Minibinder mutants against a Sutterellaceae pyrophosphokinase

The binder covered one face of a helix and the loops beside it, a surface where glutamates and a histidine stood among small alanines. The target was 2-amino-4-hydroxy-6-hydroxymethyldihydropteridine pyrophosphokinase from Sutterellaceae. All structures and binding outcomes described here were predicted computationally, and none was measured.

Target sequence: MKKAFVALGANLGNPVEMLHAALDDMRALPGVEVLRVSRFYRTSPVDSSGPDYVNAVASVTFEGTPEAFLHELQAIEERRGRVRPAGVHNAPRTLDLDLLEVEGEVRSTAFLTLPHPRMTERLFVLVPLRDVAPDWRAPNGERAAELIEAVRRADATQKIEPLEATEASEAVDSDDPRDER

Starting minibinder, 74 residues: MFRRLTDEDLDRLAEELTEPYERAMPPEEMKAMIRRVLERYGEENFRRLQAHIRYAGLRYLMSSVIEEVRAEAQ

Here is the predicted structure of the unmutated complex.
């Protein structure tokens, strides 16, 4: 059993429903257990003119190799995020799943870099990571909270805020669409 | 037309597909290997082989190969 963090992101269609579907797909993988899921966050990438993202981080355990687990995550992305208009062009992906870190594992191959090389620079990773792993430390020993502060000071363009609890839950559970008032 | 594979045969083939998957063989190389298995042993044995594969993503890749082969033969 290996412990890992997975970053989830979606920005097309109903991104909250997409993240819940991806989490369910991960739970259904043989030998995989989702231990904790962060709050969902809305983020606005500066270099994109597209819709806002919804981001989260999950802590998981899995069996087998990190490479096989990344393949499994990529298969979920393929099944969920692929939209293909007939015979024209590449559709944008609607789901991103990133393997951030596997406890006790280092990789630097073309297929897989562990820890993820940009995880310490991105609020949409660090903020939800703190929810599921408040004791997490970067390779340089800094905590997520310290890195969050440093990124906010260095890069004011990264915007992140939690989704309201009803917004994150009602997209999945509500069977009473007009009764939320 | 195709000999029905034994469970031992299926377990051996499953491991032959699983090892490269676990070692990060690129999906297109995986598909080429999977296609050769489908062609050699036939679709009935291939579907039985899928039941011996423990990785859901590898089973998905196997299904993609069947769809591609069927589309080409149309």
């Amino acid at each position: 059993m290996k412990k890992a963090f997975v970053a989830l992101g979606a920005n097309l269609g109903n991104p909250v429903e997409m993240l819940h579907a991806a989490l369910d797909d991960m739970r259904a993988l043989p030998g995989v257990e989702v231990l904790r899921v962060s709050r969902f966050y809305r983020t606005s990438p500066v270099d994109s003119s597209g819709p806002d993202y919804v981001n989260a981080v999950a802590s998981v355990t899995f069996e087998g190799t990190p490479e096989a687990f990344l393949h499994e995550l990529q298969a979920i992305e393929e099944r969920r995020g692929r939209v293909r208009p007939a015979g024209v062009h590449n559709a944008p992906r609607t789901l991103d799943l990133d393997l951030l870190e596997v406890e006790g594992e280092v990789r630097s191959t073309a297929f897989l870099t562990l820890p993820h090389p940009r995880m310490t620079e991105r609020l949409f990773v660090l903020v939800p990571l703190r929810d599921v792993a408040p004791d997490w430390r970067a390779p340089n020993g800094e905590r997520a909270a310290e890195l969050i502060e440093a990124v906010r000071r260095a890069d004011a363009t990264q915007k992140i805020e939690p989704l309201e609890a009803t917004e994150a839950s009602e997209a999945v559970d509500s069977d009473d669409p007009r009764d939320e008032r | 037309m195709f000999r029905r594979l034994t469970d031992e045969d299926l377990d051996r083939l499953a491991e032959e597909l699983t090892e490269p998957y676990e070692r990060a063989m690129p999906p297109e190389e995986m598909k080429a290997m999977i296609r050769r298995v489908l062609e050699r042993y036939g679709e009935e044995n291939f579907r039985r082989l899928q039941a011996h594969i423990r990785y859901a993503g590898l089973r998905y890749l196997m299904s993609s190969v069947i769809e591609e082969v069927r589309a080409e033969a149309q």

Each mutant was made from and compared with the incumbent, the best design up to that point. Mutated positions always belong to the binder.

A56L changed an alanine in binder helix 4 whose backbone hydrogen-bonded to target E72. In the prediction, it appeared to compromise binding. The mutant could not be placed reliably, perhaps because leucine needed more room than this close approach allowed.

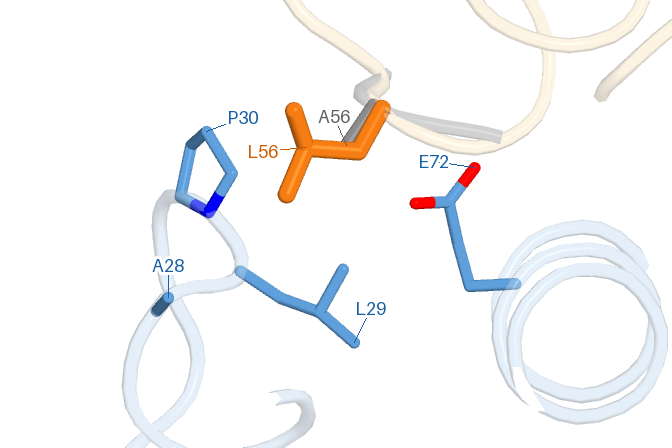
A56L overlaid on the earlier pose, with the old side chain gray, the new one orange and target L29, P30 and E72 blue. In every panel, a dashed line is a polar contact in that particular model; the text goes by what most predictions agree on, which may be fewer bonds.

Y21S replaced a helix 1 tyrosine that lay against target A68 and H71 and hydrogen-bonded to target E72. The takeaway was that predicted binding deteriorated sharply. No dependable pose emerged, and serine was probably too short to supply either the ring's packing or the hydroxyl's reach.

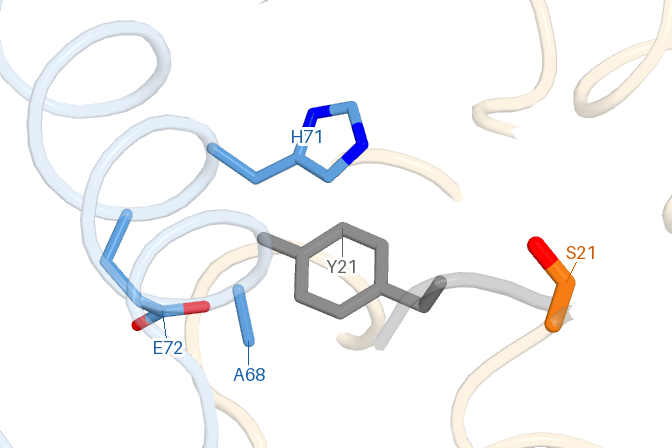
Y21S overlaid on the earlier pose, with target A68, H71 and E72.

P27Y altered a helix 2 proline that grazed target H71. Against the incumbent, modelled binding came out far worse. The binder's placement became uncertain, possibly because an aromatic ring was too bulky there.

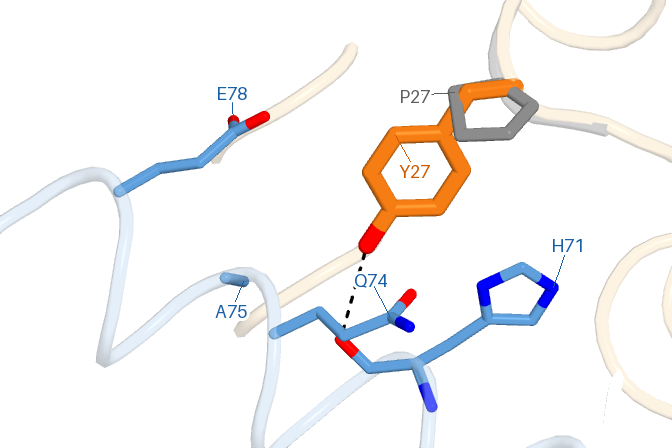
P27Y with target H71, Q74, A75 and E78.

E22T changed a helix 1 glutamate that rested on target A68 and hydrogen-bonded through its backbone to target T65. When binding was computed, the result was a large loss relative to the incumbent. There was no reliable pose to inspect, but the lost charge or threonine's poorer fit in helices may have mattered.

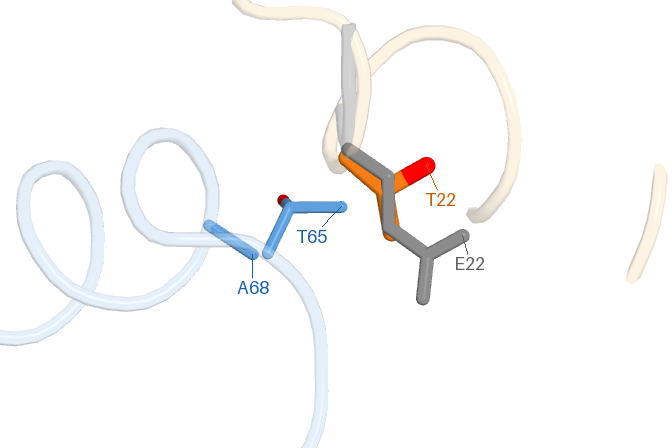
E22T with target T65 and A68.

R54T+A56R+Y60K replaced a loop arginine that brushed target P30, the alanine bonded to target E72, and a helix 4 tyrosine lying on target E78 and R79. This binder was predicted to stick far less well than the incumbent. It had no well-defined placement, and the loss could not be assigned to any one mutation.

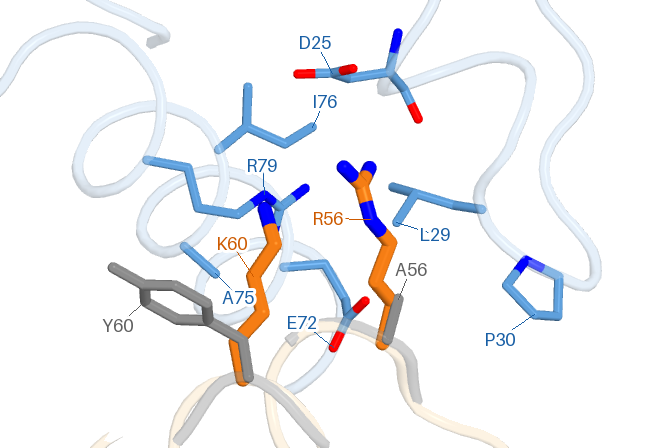
A56R and Y60K overlaid on the earlier pose, with target P30, E72 and R79.

S64Q lengthened a helix 4 serine that had no consistent contact with the target. According to the prediction, it boosted binding, and the mutant became the incumbent. Glutamine just reached target E78, so a longer polar side chain may have suited this charged edge, though so light a contact explained little.

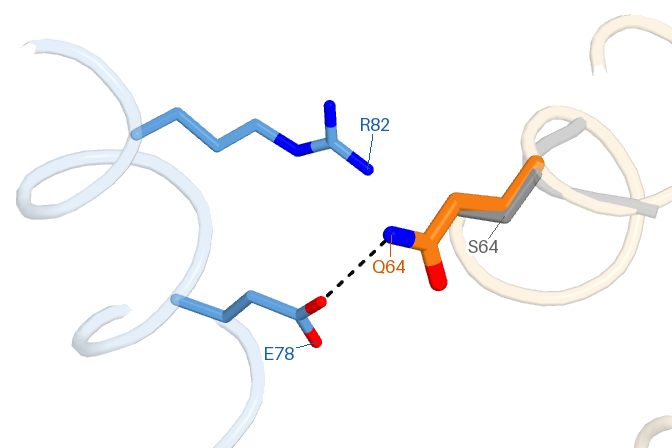
S64Q with target E78 and R82.

A24G removed a loop methyl group that sat against target E67 and F111. The upshot was that predicted binding improved greatly, and A24G was carried forward with S64Q. Glycine only skimmed target E67, H71 and F111, which suggested that the gain came from backbone freedom or relief of crowding.

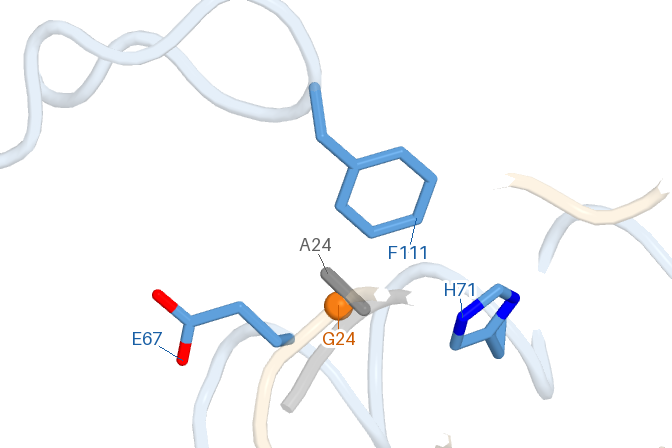
A24G with target E67, H71 and F111.

G57L added a side chain to a helix 4 glycine whose backbone hydrogen-bonded to target E72. Compared with the incumbent, computed binding was far worse. No trustworthy pose remained, plausibly because a side chain kept the backbone from approaching the glutamate.

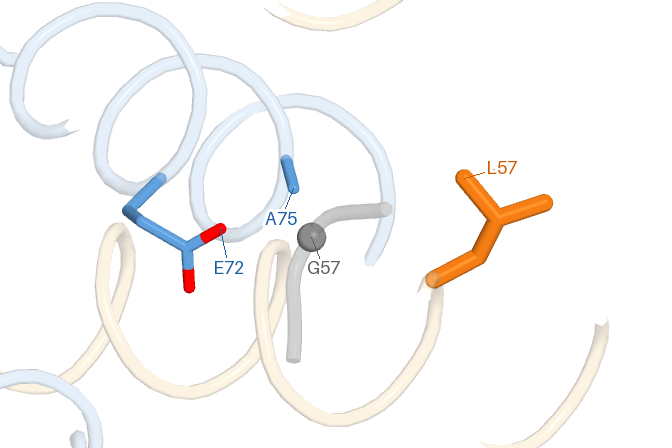
G57L overlaid on the earlier pose, with target E72 and A75.

Q64F exchanged the glutamine that lightly touched target E78 for an aromatic residue. The binding prediction showed a large loss relative to the incumbent. The binder took a different pose, with phenylalanine against target R84 and N90. An exposed hydrophobic ring may have favored another patch over the charged edge.

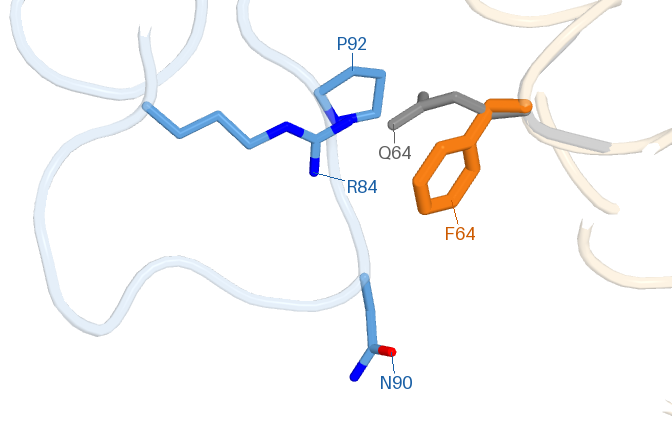
Q64F with target R84, N90 and P92, the old binder overlaid on the new pose.

E8A+P27V+Q64F changed a helix 1 glutamate with no lasting target contact, the proline now resting on target H71, and the glutamine near target E78. This binder was expected to hold the target far more weakly than the incumbent. The pose shifted: binder A8 still lacked a partner, V27 grazed target N11, L12 and P51, and binder F64 lay on target N90 and P92. Q64F had done badly alone and might have sufficed to cause the loss.

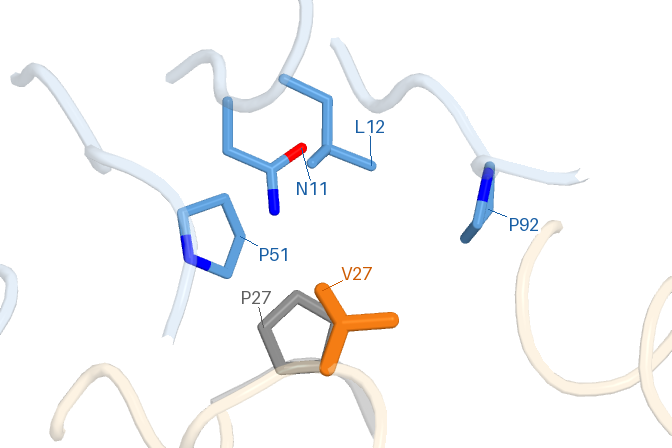
P27V with target N11, L12 and P51, the old binder overlaid on the new pose.

E22Q neutralized the glutamate whose backbone bonded to target T65. As modelled, it appeared to compromise binding severely. The backbone bond survived, so the contacts did not explain the result. Since glutamine is nearly the same shape, the negative charge itself probably mattered.

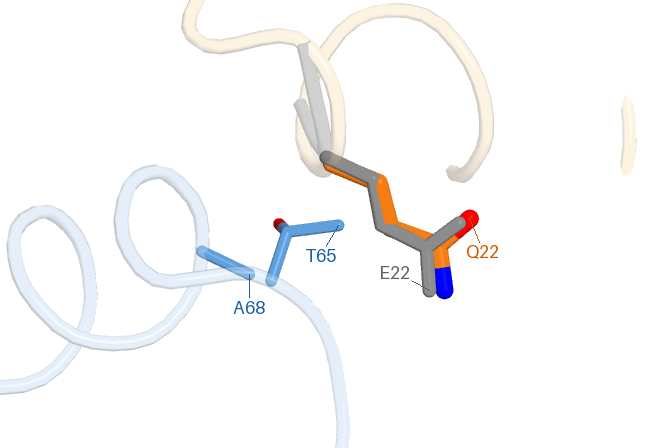
E22Q with target T65 and A68.

Y55P replaced a loop tyrosine that covered target A68 and E72. The takeaway was a steep fall in predicted binding. The mutant had no settled placement, presumably because proline removed the aromatic packing and constrained the loop.

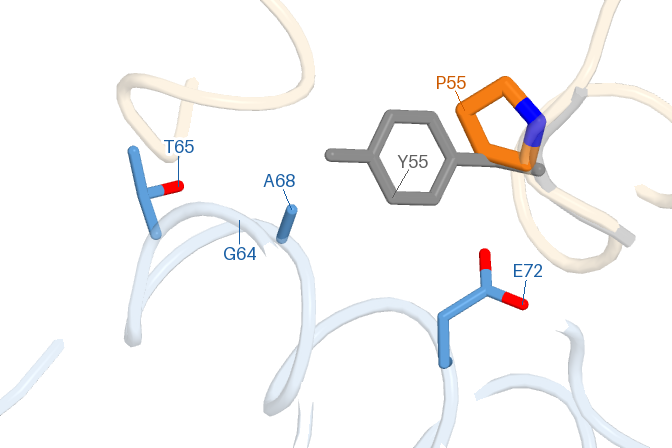
Y55P overlaid on the earlier pose, with target T65, A68 and E72.

G57R put a positive charge at the glycine bonded to target E72. Set against the incumbent, predicted binding was far worse. No reliable pose was found. Arginine fared like leucine despite the nearby glutamates, pointing to a lack of space.

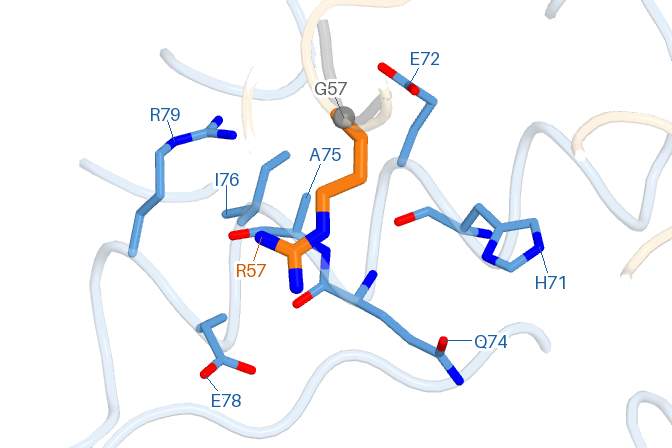
G57R overlaid on the earlier pose, with target E72, A75 and E78.

Y21V replaced the tyrosine that lay across target A68, H71 and E72 and hydrogen-bonded to that glutamate. Computed binding showed a large loss relative to the incumbent. Valine still met target A68 and H71 but lost E72 entirely, suggesting that hydrophobic contact without tyrosine's reach and hydroxyl was insufficient.

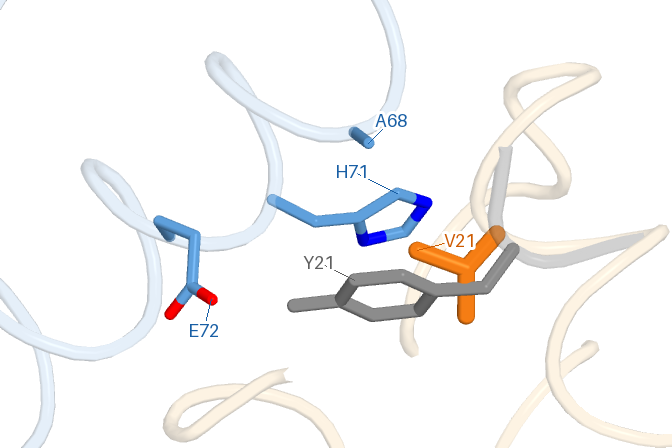
Y21V with target A68, H71 and E72.

P27Q changed the proline resting on target H71. This binder was predicted to stick about as well as the incumbent, and the mutation was not kept. Glutamine brushed target H71, Q74 and E78, and these light contacts may have offset the lost packing.

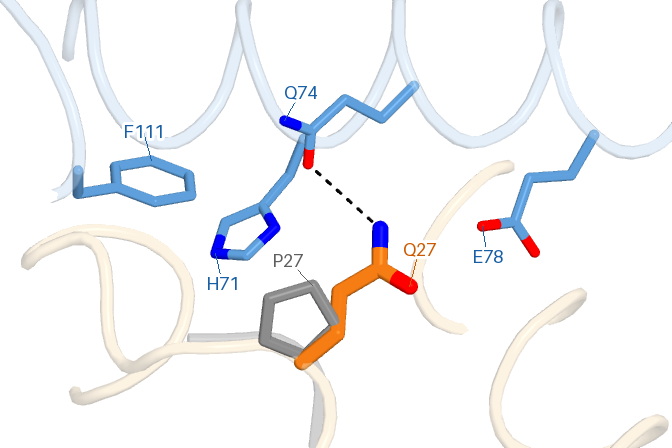
P27Q with target H71, Q74 and E78.

E22K reversed the charge of the glutamate bonded through its backbone to target T65. In the prediction, it appeared to weaken binding greatly. The pose became uncertain, and the result again fitted a preference for negative charge here.

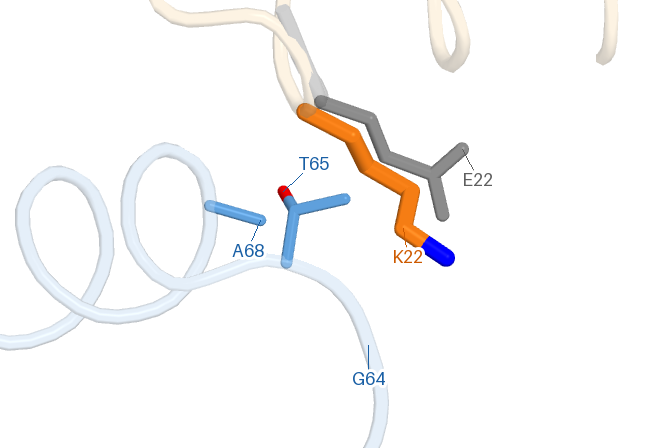
E22K overlaid on the earlier pose, with target G64, T65 and A68.

A56P+Y60Q+Q64R changed three helix 4 residues: the alanine bonded to target E72, the tyrosine on target A75, E78 and R79, and the glutamine grazing target E78. The upshot was that predicted binding improved, and this mutant became the incumbent. Binder P56 gave up the backbone bond and nestled against target L29 and P30. Binder Q60 lay on target A75 and hydrogen-bonded to its backbone and to target E78 and R79. Binder R64 leaned on target E78 in a salt bridge, while the backbone of binder Y21 gained a hydrogen bond to target H71. Compact packing and better polar pairing plausibly helped, but none of the three mutations was tested alone.

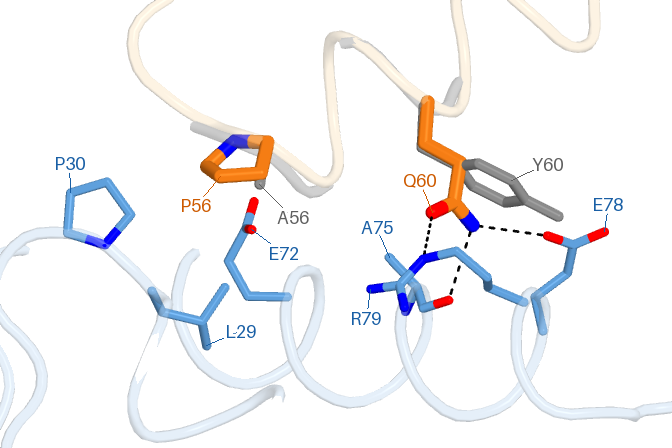
Y60Q and A56P with target L29, P30, A75, E78 and R79.

E22S+G24L+P56W replaced the glutamate bonded to target T65, the glycine skimming target E67, H71 and F111, and the proline against target L29 and P30. Next to the incumbent, modelled binding was far worse. The binder could not be positioned with confidence. Lost charge and added bulk were both plausible causes, and their effects could not be separated.

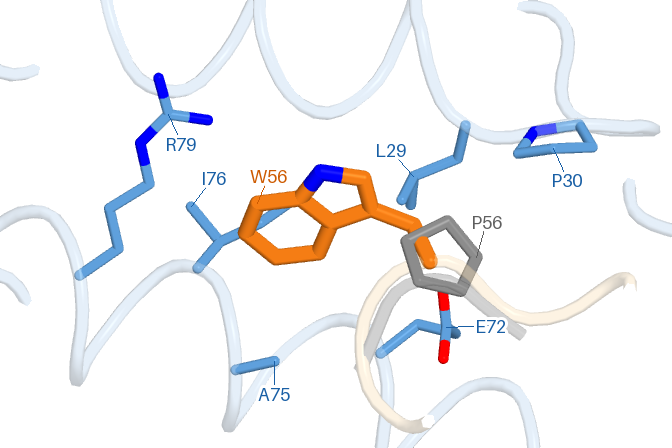
P56W with target L29, P30, E72 and I76.

The best design overall carried A24G+A56P+Y60Q+S64R. It was predicted to bind far better than the start, with a confidently modelled interface.

Final sequence: MFRRLTDEDLDRLAEELTEPYERGMPPEEMKAMIRRVLERYGEENFRRLQAHIRYPGLRQLMSRVIEEVRAEAQ

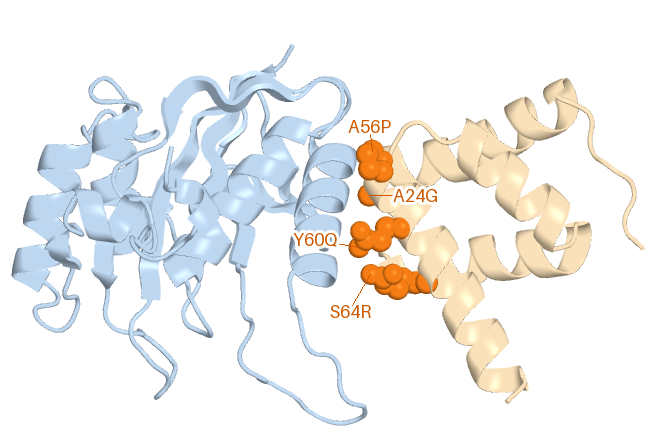
The final complex, with the target pale blue, the binder pale orange and side chains that differ from the start as orange spheres.

The predictions favored a binder that covered target A68, H71 and E72 with tyrosines at positions 21 and 55, supported by backbone hydrogen bonds from binder E22, M25 and G57 to target T65, H71 and E72, respectively. They preferred glutamate at binder position 22 and glycine at 24 and 57, and accepted proline or glutamine at 27. As a set, they also favored a compact proline at 56 against target L29 and P30, with glutamine at 60 and arginine at 64 facing the charged edge around target E78. They disfavored shrinking either central tyrosine, removing the charge at 22, adding large side chains at 56 or 57, and placing an aromatic ring at 27 or 64.